# Nanobody substitutions against a cyanobacterial ChaB family protein

An aspartate at the end of a helix, just where the chain turns into a short loop, is the most distinctive residue of this site. It belongs to the target, a ChaB family protein from Cyanophyceae (the sequence may be one domain of it), and the binder is a 124-residue nanobody. Nothing here has been measured at the bench: the structures and all effects on binding are computed predictions.

Target sequence: MAYETVEQIPNDVREKLPEGAQNIFRAAFNSASEDGLNEQEATQVAWNSIRVSYVQGEDGKWQPRPEEKTDHKPIGNMGAA

Starting binder: EVQLLESGGGEVQPGGSLRLSCAASGFTLSDYITSWYRQAPGKQREWVSTISRKGYIAYAESVKGRFTISRDNAKNTLYLQMSSLRAEDTAVYYCAKSWERGYSLNDEDDVDYWGQGTLVTVKP

Modelled complex:
């Protein structure tokens, strides 16, 4: 099963996601489904892909994760050690 | 001959960890969709986790965040790392291989081969 456009994603998923996340959901679902996963498994893969770059707000809608403010990371701040 | 041999089961305290292994022979593990299932006493066998040929992974809701499926292609072995174990995780755990390359399992009838199972008991 494949979603050729974001409009084919189930409404209860599409209404929670901004357009960029809808494209991620569609692509990840299709890739997992082409690798043989069933609908339930491919749906989970799609949501895991969303969680990489998005967080769910209190209203149930997803928004991009806040990035760190610095364009590069200080080397010494990468862990407790 | 196709075989799936589970190991690593045993008794563990709540909150503990175990790693289950499933050594595959007679086929190349990464050519198929493979899964872990479990069956608690008096209950039907339930799906736990799946890994696809390309390495896409899915988990049952009851184990997400606590269990990790993986495989070692050099050893032709499937793993289930279990942590934060609870009494409800007590079951016989089975690994499973799909019928065809690239075909996902929709239910137990789509399983080509089962292992014999390994018992996991979570006790106080």
């Amino acid at each position: 099963m494949a979603y050729e456009t974001v409009e084919q994603i189930p409404n209860d998923v599409r209404e929670k996601l901004p357009e960029g996340a809808q494209n991620i959901f569609r692509a990840a679902f299709n890739s997992a489904s082409e690798d043989g996963l069933n609908e339930q498994e491919a749906t989970q893969v799609a949501w895991n892909s969303i969680r990489v770059s998005y967080v769910q707000g209190e209203d149930g809608k997803w928004q991009p994760r806040p990035e760190e403010k610095t364009d590069h990371k200080p080397i010494g701040n990468m862990g407790a050690a | 001959e196709v075989q799936l041999l589970e190991s690593g089961g045993g008794e563990v305290q709540p909150g503990g960890s175990l790693r289950l292994s499933c050594a595959a022979s007679g086929f190349t593990l990464s050519d198929y969709i493979t899964s872990w299932y479990r069956q608690a006493p008096g209950k039907q066998r339930e799906w736990v986790s799946t890994i696809s040929r390309k390495g896409y992974i899915a988990y049952a809701e009851s184990v997400k965040g606590r269990f990790t499926i993986s495989r070692d292609n050099a050893k032709n072995t499937l793993y289930l790392q279990m942590s934060s174990l609870r009494a409800e995780d007590t079951a016989v755990y089975y690994c499973a291989k799909s019928w065809e390359r690239g075909y996902s399992l929709n239910d137990e009838d789509d399983v080509d081969y089962w292992g014999q199972g390994t018992l996991v008991t979570v006790k106080p």

Numbering runs sequentially along each chain and follows no antibody scheme. The aspartate is target Asp35, and the Gly36–Leu37–Asn38 loop leads from it to a helix carrying Glu41, Gln44 and Val45. In the starting model, the binder's CDR2 surrounds Asp35 with Ser52, Arg53, Lys54 and Tyr56, while binder Trp47, Thr50 and Ala58 meet target Glu41. Ile33 of CDR1 and Ser104 of CDR3 lie against the target loop.

Each step makes a substitution in the baseline, the best design so far, and is judged against it.

Step 1. With p.Gly55Arg, the binder is predicted to hold the target less tightly. Gly55, in CDR2, only grazes target Asp35, and the variant cannot be placed reliably on the target. An arginine near an aspartate sounds attractive, but glycine allows backbone angles that other residues find costly, and I suspect this turn needs that freedom. The baseline keeps its glycine.

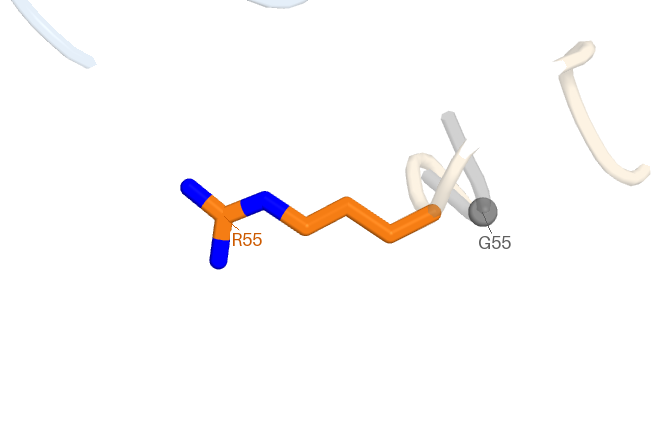
The p.Gly55Arg variant on the earlier pose, with the old residue gray and the new orange; target residues, blue in close-ups, are too distant to appear here. These views use one predicted model apiece and draw its polar contacts as dashes; the text counts only contacts that most of the models share.

Step 2. Following p.Tyr56Glu, the modelled complex shows impaired binding. Tyr56 of CDR2 hydrogen-bonds to target Ser31 and rests against Ser31, Ala32, Asp35 and Val45, bridging the helices on either side of the loop. The variant has no dependable pose, but glutamate would plausibly cover this patch poorly and bring negative charge close to Asp35. Tyr56 stays.

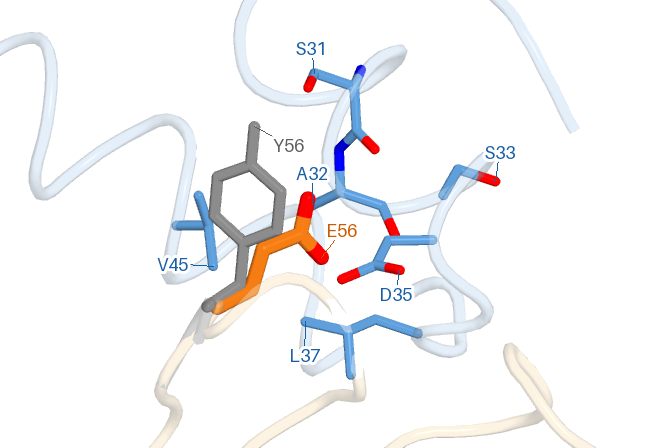
The p.Tyr56Glu variant overlaid on the earlier pose, near target Ser31, Ala32, Asp35 and Val45.

Step 3. The p.Arg53Ser variant is computed to bind less tightly than the baseline. Arg53, also in CDR2, forms a salt bridge with target Asp35. Where the serine ends up is uncertain, but a short, neutral side chain cannot supply that pairing, so the lost charge is the likely cost. The arginine is retained.

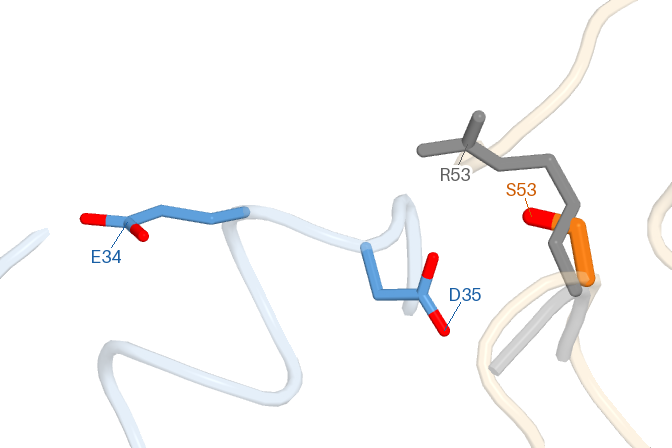
The p.Arg53Ser variant on the earlier pose, beside target Glu34 and Asp35.

Step 4. The way I see it, p.Tyr56Met is a predicted loss for binding. Methionine could in principle suit target Ala32 and Val45, but it has neither the flat ring of tyrosine nor a hydroxyl to offer target Ser31. With no trustworthy structure of the variant, I can only infer that hydrophobic bulk is insufficient here. The baseline stands.

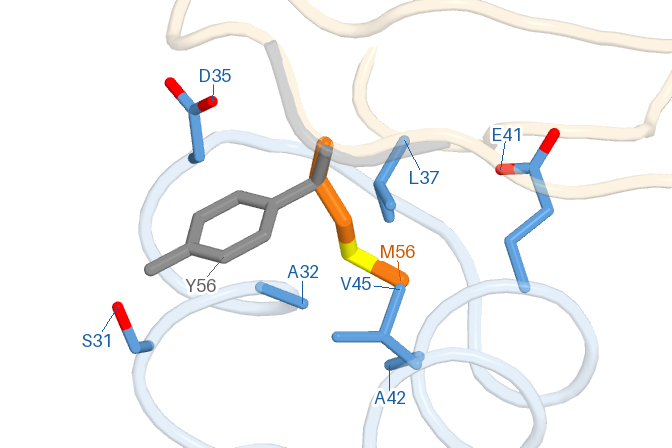
The p.Tyr56Met variant on the earlier pose, among target Ser31, Ala32, Asp35, Leu37 and Val45.

Step 5. With p.Leu105Phe, the binder is expected to grip the target less firmly. Leu105 sits in CDR3 and has no persistent contact with the target, and the phenylalanine variant finds no clear placement. The contacts do not explain this result, although an effect on the shape of CDR3 is possible. Leucine remains.

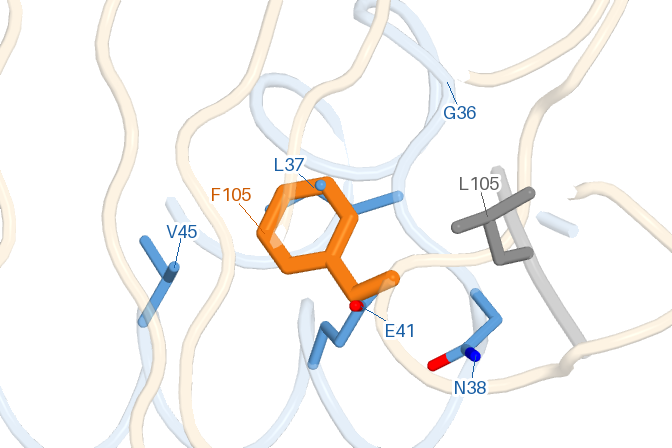
The p.Leu105Phe variant laid over the earlier pose, with target Gly36, Leu37, Asn38 and Glu41.

Step 6. Following p.Thr50Tyr, the complex shows weaker predicted binding. Thr50 of CDR2 sits against target Glu41 and hydrogen-bonds to it. Tyrosine also has a hydroxyl, but carries it much farther from the backbone. Its contacts are unresolved; my guess is that it overshoots the glutamate and crowds a space that suits threonine. The substitution is dropped.

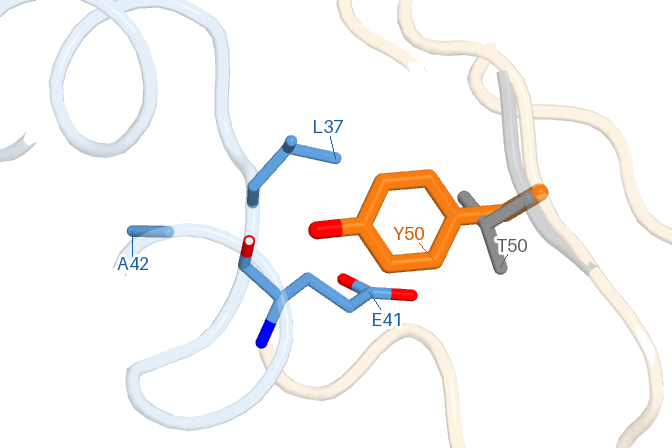
The p.Thr50Tyr variant on the earlier pose, next to target Leu37, Glu41 and Ala42.

Step 7. The complex between the target and the p.Ser52Lys variant is modelled as weaker than the baseline. Ser52 of CDR2 hydrogen-bonds to target Asp35 while tucked against Asp35 and Leu37. The model offers no firm position for lysine, whose charge complements the aspartate but whose length probably cannot be accommodated at such close quarters. Ser52 is kept.

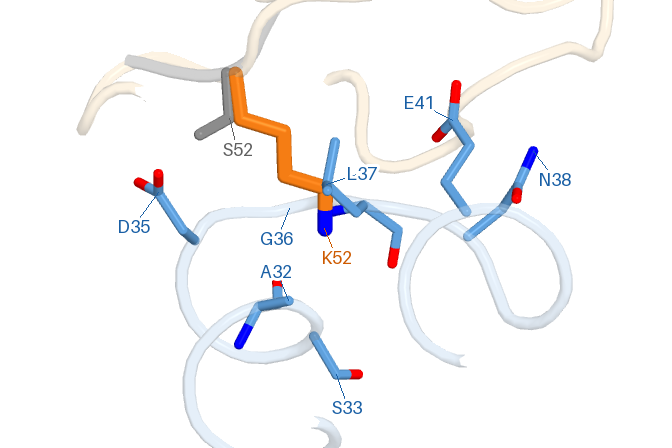
The p.Ser52Lys variant superposed on the earlier pose, with target Asp35, Gly36 and Leu37.

Step 8. I read p.Ala58Lys as a loss for predicted binding. The methyl group of binder Ala58 lies against target Glu41. One could imagine lysine making a salt bridge there, but no reliable pose supports the idea. More likely, a small residue lets this end of CDR2 approach the target helix closely. Alanine stays.

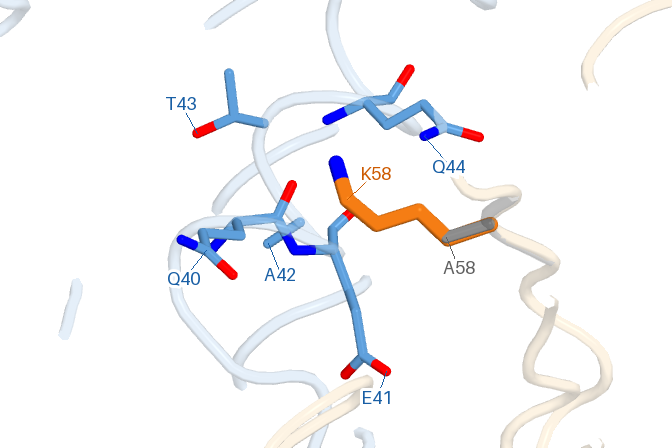
The p.Ala58Lys variant on the earlier pose, alongside target Gln40, Glu41 and Gln44.

Step 9. With p.Tyr56Asp, the binder appears in the model to bind less tightly. Aspartate is shorter even than glutamate and seems unlikely to span target Ser31 and Val45 as tyrosine does. Its placement is undetermined. Repulsion from target Asp35 may contribute, but neutral methionine also loses ground, so the missing tyrosine contacts are the simpler shared explanation. The baseline is unchanged.

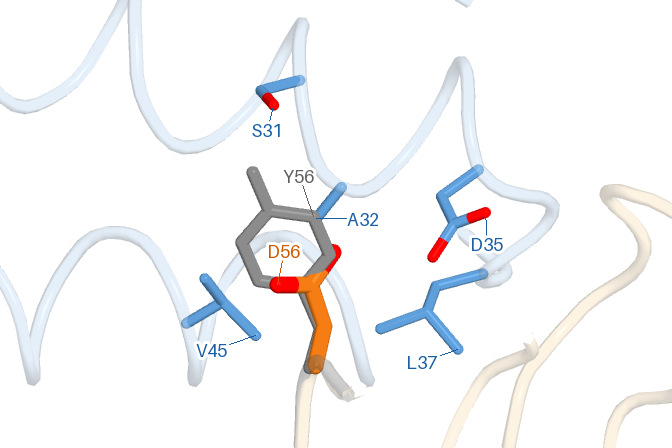
The p.Tyr56Asp variant overlaid on the earlier pose, with target Ser31, Ala32, Asp35 and Val45.

Step 10. Following p.Leu105Ile, the complex shows poorer computed binding. The change merely moves a side-chain branch closer to the CDR3 backbone. Leucine has no lasting partner on the target and the variant has no settled pose, so again the contacts give no answer. Taken with phenylalanine, this suggests that leucine's particular shape supports the binder's own loop, and it is retained.

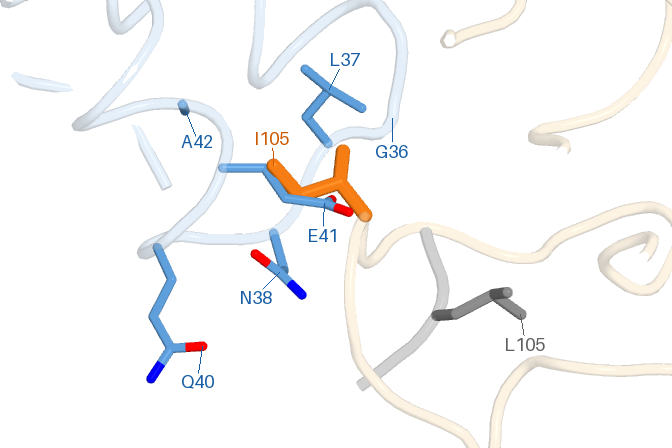
The p.Leu105Ile variant on the earlier pose, with target Gly36, Leu37, Asn38 and Glu41.

Step 11. The p.Asn106Asp variant is predicted to bind about as tightly as the baseline. Asn106 of CDR3 just brushes target Asn38, and the aspartate's contacts cannot be assigned with confidence. A marginal position may simply tolerate a residue of nearly identical shape, even a charged one. The substitution is not carried forward.

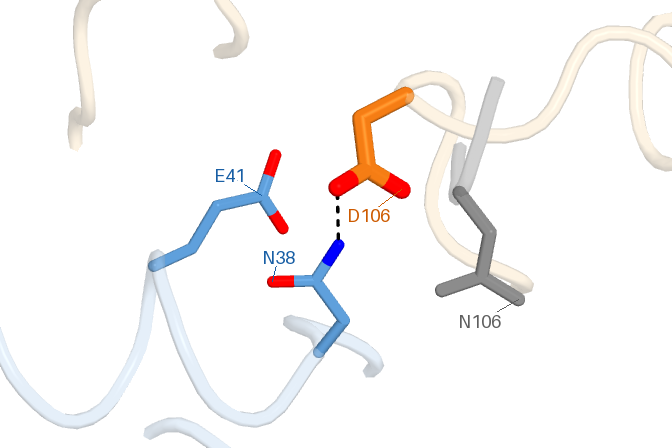
Close-up of p.Asn106Asp with target Asn38 and Glu41.

Step 12. To my eye, p.Tyr56Phe is a loss for modelled binding. This is the cleanest comparison at the position, since the ring survives and only the hydroxyl goes. It points to the hydrogen bond with target Ser31 as a real part of tyrosine's contribution, though the variant's pose is too uncertain to show whether the ring stays put. Tyrosine remains, ahead of glutamate, methionine, aspartate and phenylalanine.

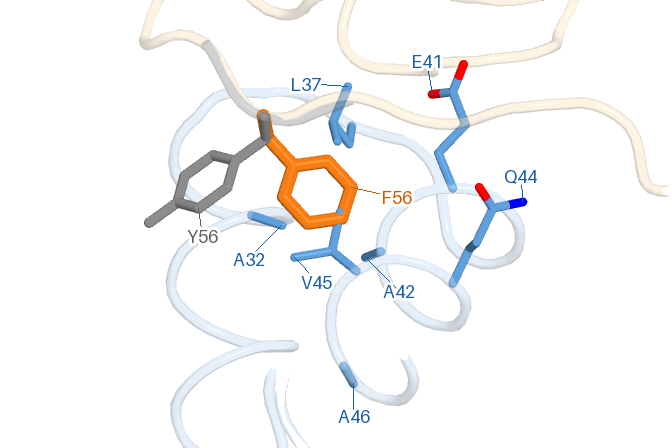
The p.Tyr56Phe variant laid over the earlier pose, near target Ala32, Leu37 and Val45.

Step 13. With p.Arg53Val, the binder is computed to hold the target more weakly. Valine removes the salt bridge to target Asp35, and no replacement contact can be established. Polar serine and nonpolar valine both fall short, which suggests that this position depends on arginine's reach and positive charge. Arg53 stays.

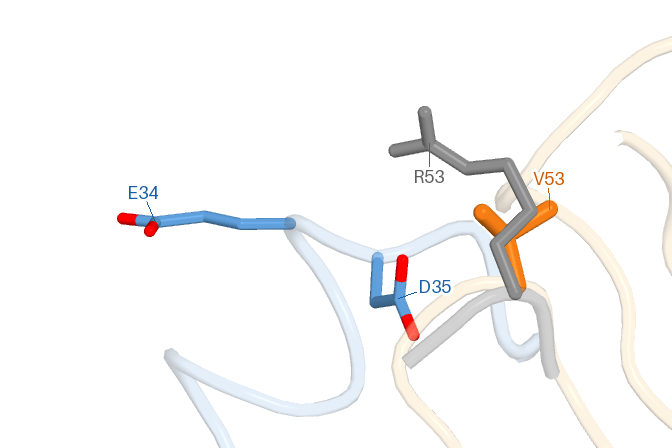
The p.Arg53Val variant on the earlier pose, beside target Glu34 and Asp35.

Step 14. Following p.Ser52Arg, the predicted complex shows impaired binding. Serine's compact hydrogen bond to target Asp35 is traded for a long cationic side chain, and the variant docks unconvincingly. As with lysine, I suspect there is too little room beside target Asp35 and Leu37, even though arginine suits the very next binder position. The baseline keeps serine.

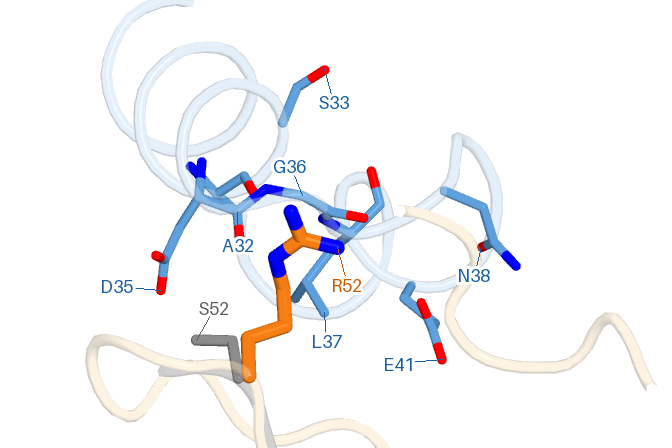
The p.Ser52Arg variant superposed on the earlier pose, among target Asp35, Gly36, Leu37 and Glu41.

Step 15. The complex with the p.Lys54His variant is expected to be less tight than the baseline. Lys54 of CDR2 leans on target Asp35 and hydrogen-bonds to it through the binder backbone. Histidine could keep that bond in principle, but its geometry is unresolved. Being mostly neutral and less flexible, it may give up both electrostatic attraction and a comfortable fit. Lysine is kept.

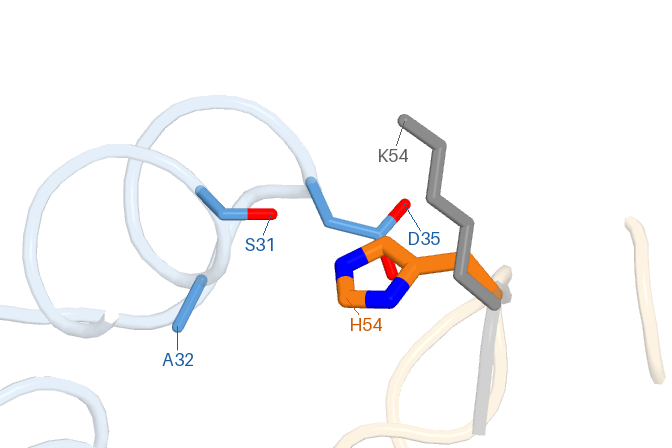
The p.Lys54His variant on the earlier pose, with target Ser31, Ala32 and Asp35.

Step 16. The way I see it, p.Gly102Pro is a predicted gain for binding. Gly102 of CDR3 skims target Asp35 and Gly36, and proline only skims Gly36, so direct contact explains little. The changes lie farther along the loop: binder Asn106 gains a hydrogen bond to target Asn38, while binder Ser104 no longer rests on target Leu37. Proline restricts the backbone, and I infer that it steadies CDR3 in a useful conformation. This variant becomes the baseline.

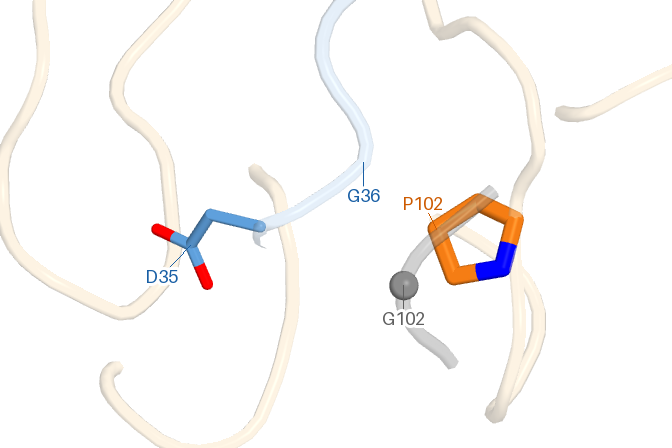
Close-up of p.Gly102Pro with target Asp35 and Gly36.

Step 17. With p.Ile33Leu, the binder is predicted to bind far less tightly than the Pro102 baseline. Ile33 of CDR1 presses against target Gly36, where the absence of a side chain exposes the backbone. Leucine has the same volume but branches differently, and the variant yields no credible pose. A close requirement for shape seems likely, although this contact alone hardly explains so large a loss. Isoleucine stays.

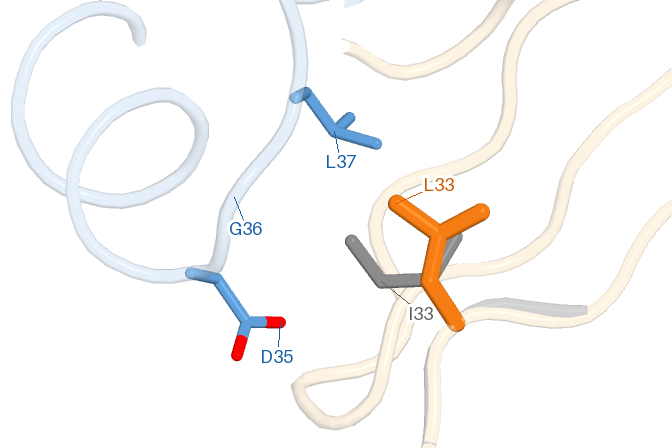
The p.Ile33Leu variant overlaid on the earlier pose, beside target Asp35, Gly36 and Leu37.

Step 18. Following p.Ser52His, the modelled complex shows severely impaired binding. Histidine can form hydrogen bonds, but its rigid ring would have to fit where serine nestles against target Asp35 and Leu37, and no secure arrangement emerges. Lysine, arginine and histidine are all considerably larger than serine, so crowding is the inference that covers them all. The baseline holds.

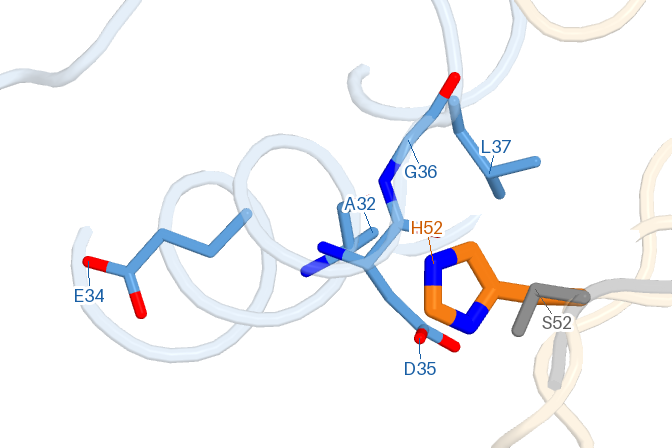
The p.Ser52His variant on the earlier pose, with target Glu34, Asp35, Gly36 and Leu37.

Step 19. The p.Glu100Arg variant is predicted to bind far more tightly than the baseline. Glu100 of CDR3 has no stable target contact, whereas arginine forms a salt bridge with target Glu41, lies against Gly36 and hydrogen-bonds to the Gly36 backbone. Reversing the charge plausibly turns an unhelpful residue near an acidic surface into an anchor. The pose also shifts, and binder Asn106 loses its hydrogen bond to target Asn38, so the gain may reflect the new seating as well as arginine's own contacts. The substitution is carried forward.

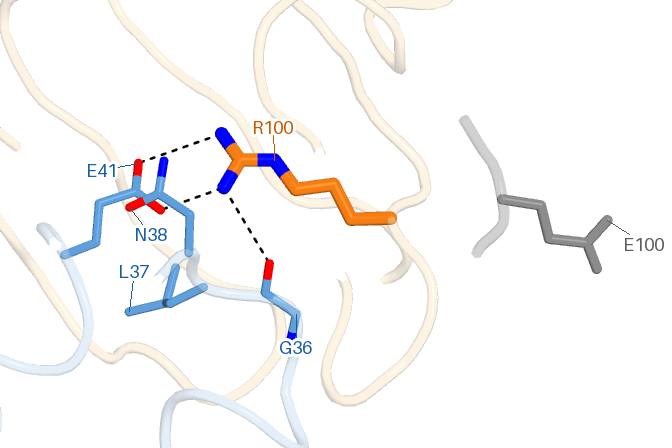
Close-up of p.Glu100Arg, the old binder laid onto the new pose, with target Gly36, Leu37, Asn38 and Glu41.

The best design of the series is p.Gly102Pro + p.Glu100Arg. Its predicted binding is far better than that of the start, and its interface is modelled with moderate confidence.

Final binder: EVQLLESGGGEVQPGGSLRLSCAASGFTLSDYITSWYRQAPGKQREWVSTISRKGYIAYAESVKGRFTISRDNAKNTLYLQMSSLRAEDTAVYYCAKSWRRPYSLNDEDDVDYWGQGTLVTVKP

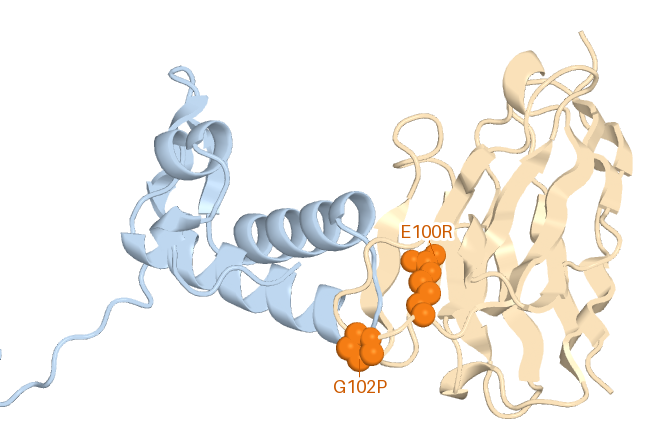
The whole final complex, target pale blue and binder pale orange, with the side chains of binder Arg100 and Pro102 as orange spheres.

The predictions favor a binder that closely fits target Asp35, Glu41 and the loop between them. Around Asp35, that means a small hydrogen-bonding serine at binder position 52, a salt-bridging arginine at 53, and lysine at 54, with the backbones of 53 and 54 also bonding to the aspartate. Binder Tyr56 supplies a ring for target Ala32 and Val45 and a hydroxyl for Ser31. At target Glu41, compact binder Thr50 and Ala58 are preferred over the larger residues tried. Binder Trp47 lies against target Gln40 and Glu41, and the backbone of binder Tyr59 bonds to target Gln44, though neither position is varied here.

At the target loop, the predictions favor binder Ile33 against Gly36 and a long, positive Arg100 reaching both Gly36 and Glu41. Binder Pro102 probably stiffens CDR3; in the final pose it meets target Glu34, while binder Tyr103 rests on target Ala2, Ser33 and Glu34 and pairs its backbone with that of Ser33.

The same predictions argue against bulk at binder positions 50, 52 and 58, against removing the charge at 53 or 54, and against replacing Gly55. Even conservative changes at Ile33, Tyr56 and Leu105 are disfavored. Acidic as the site is, positive charge added at 52, 55 or 58 weakens predicted binding, so it seems to pay only where the side chain has the room and the direction to reach a partner.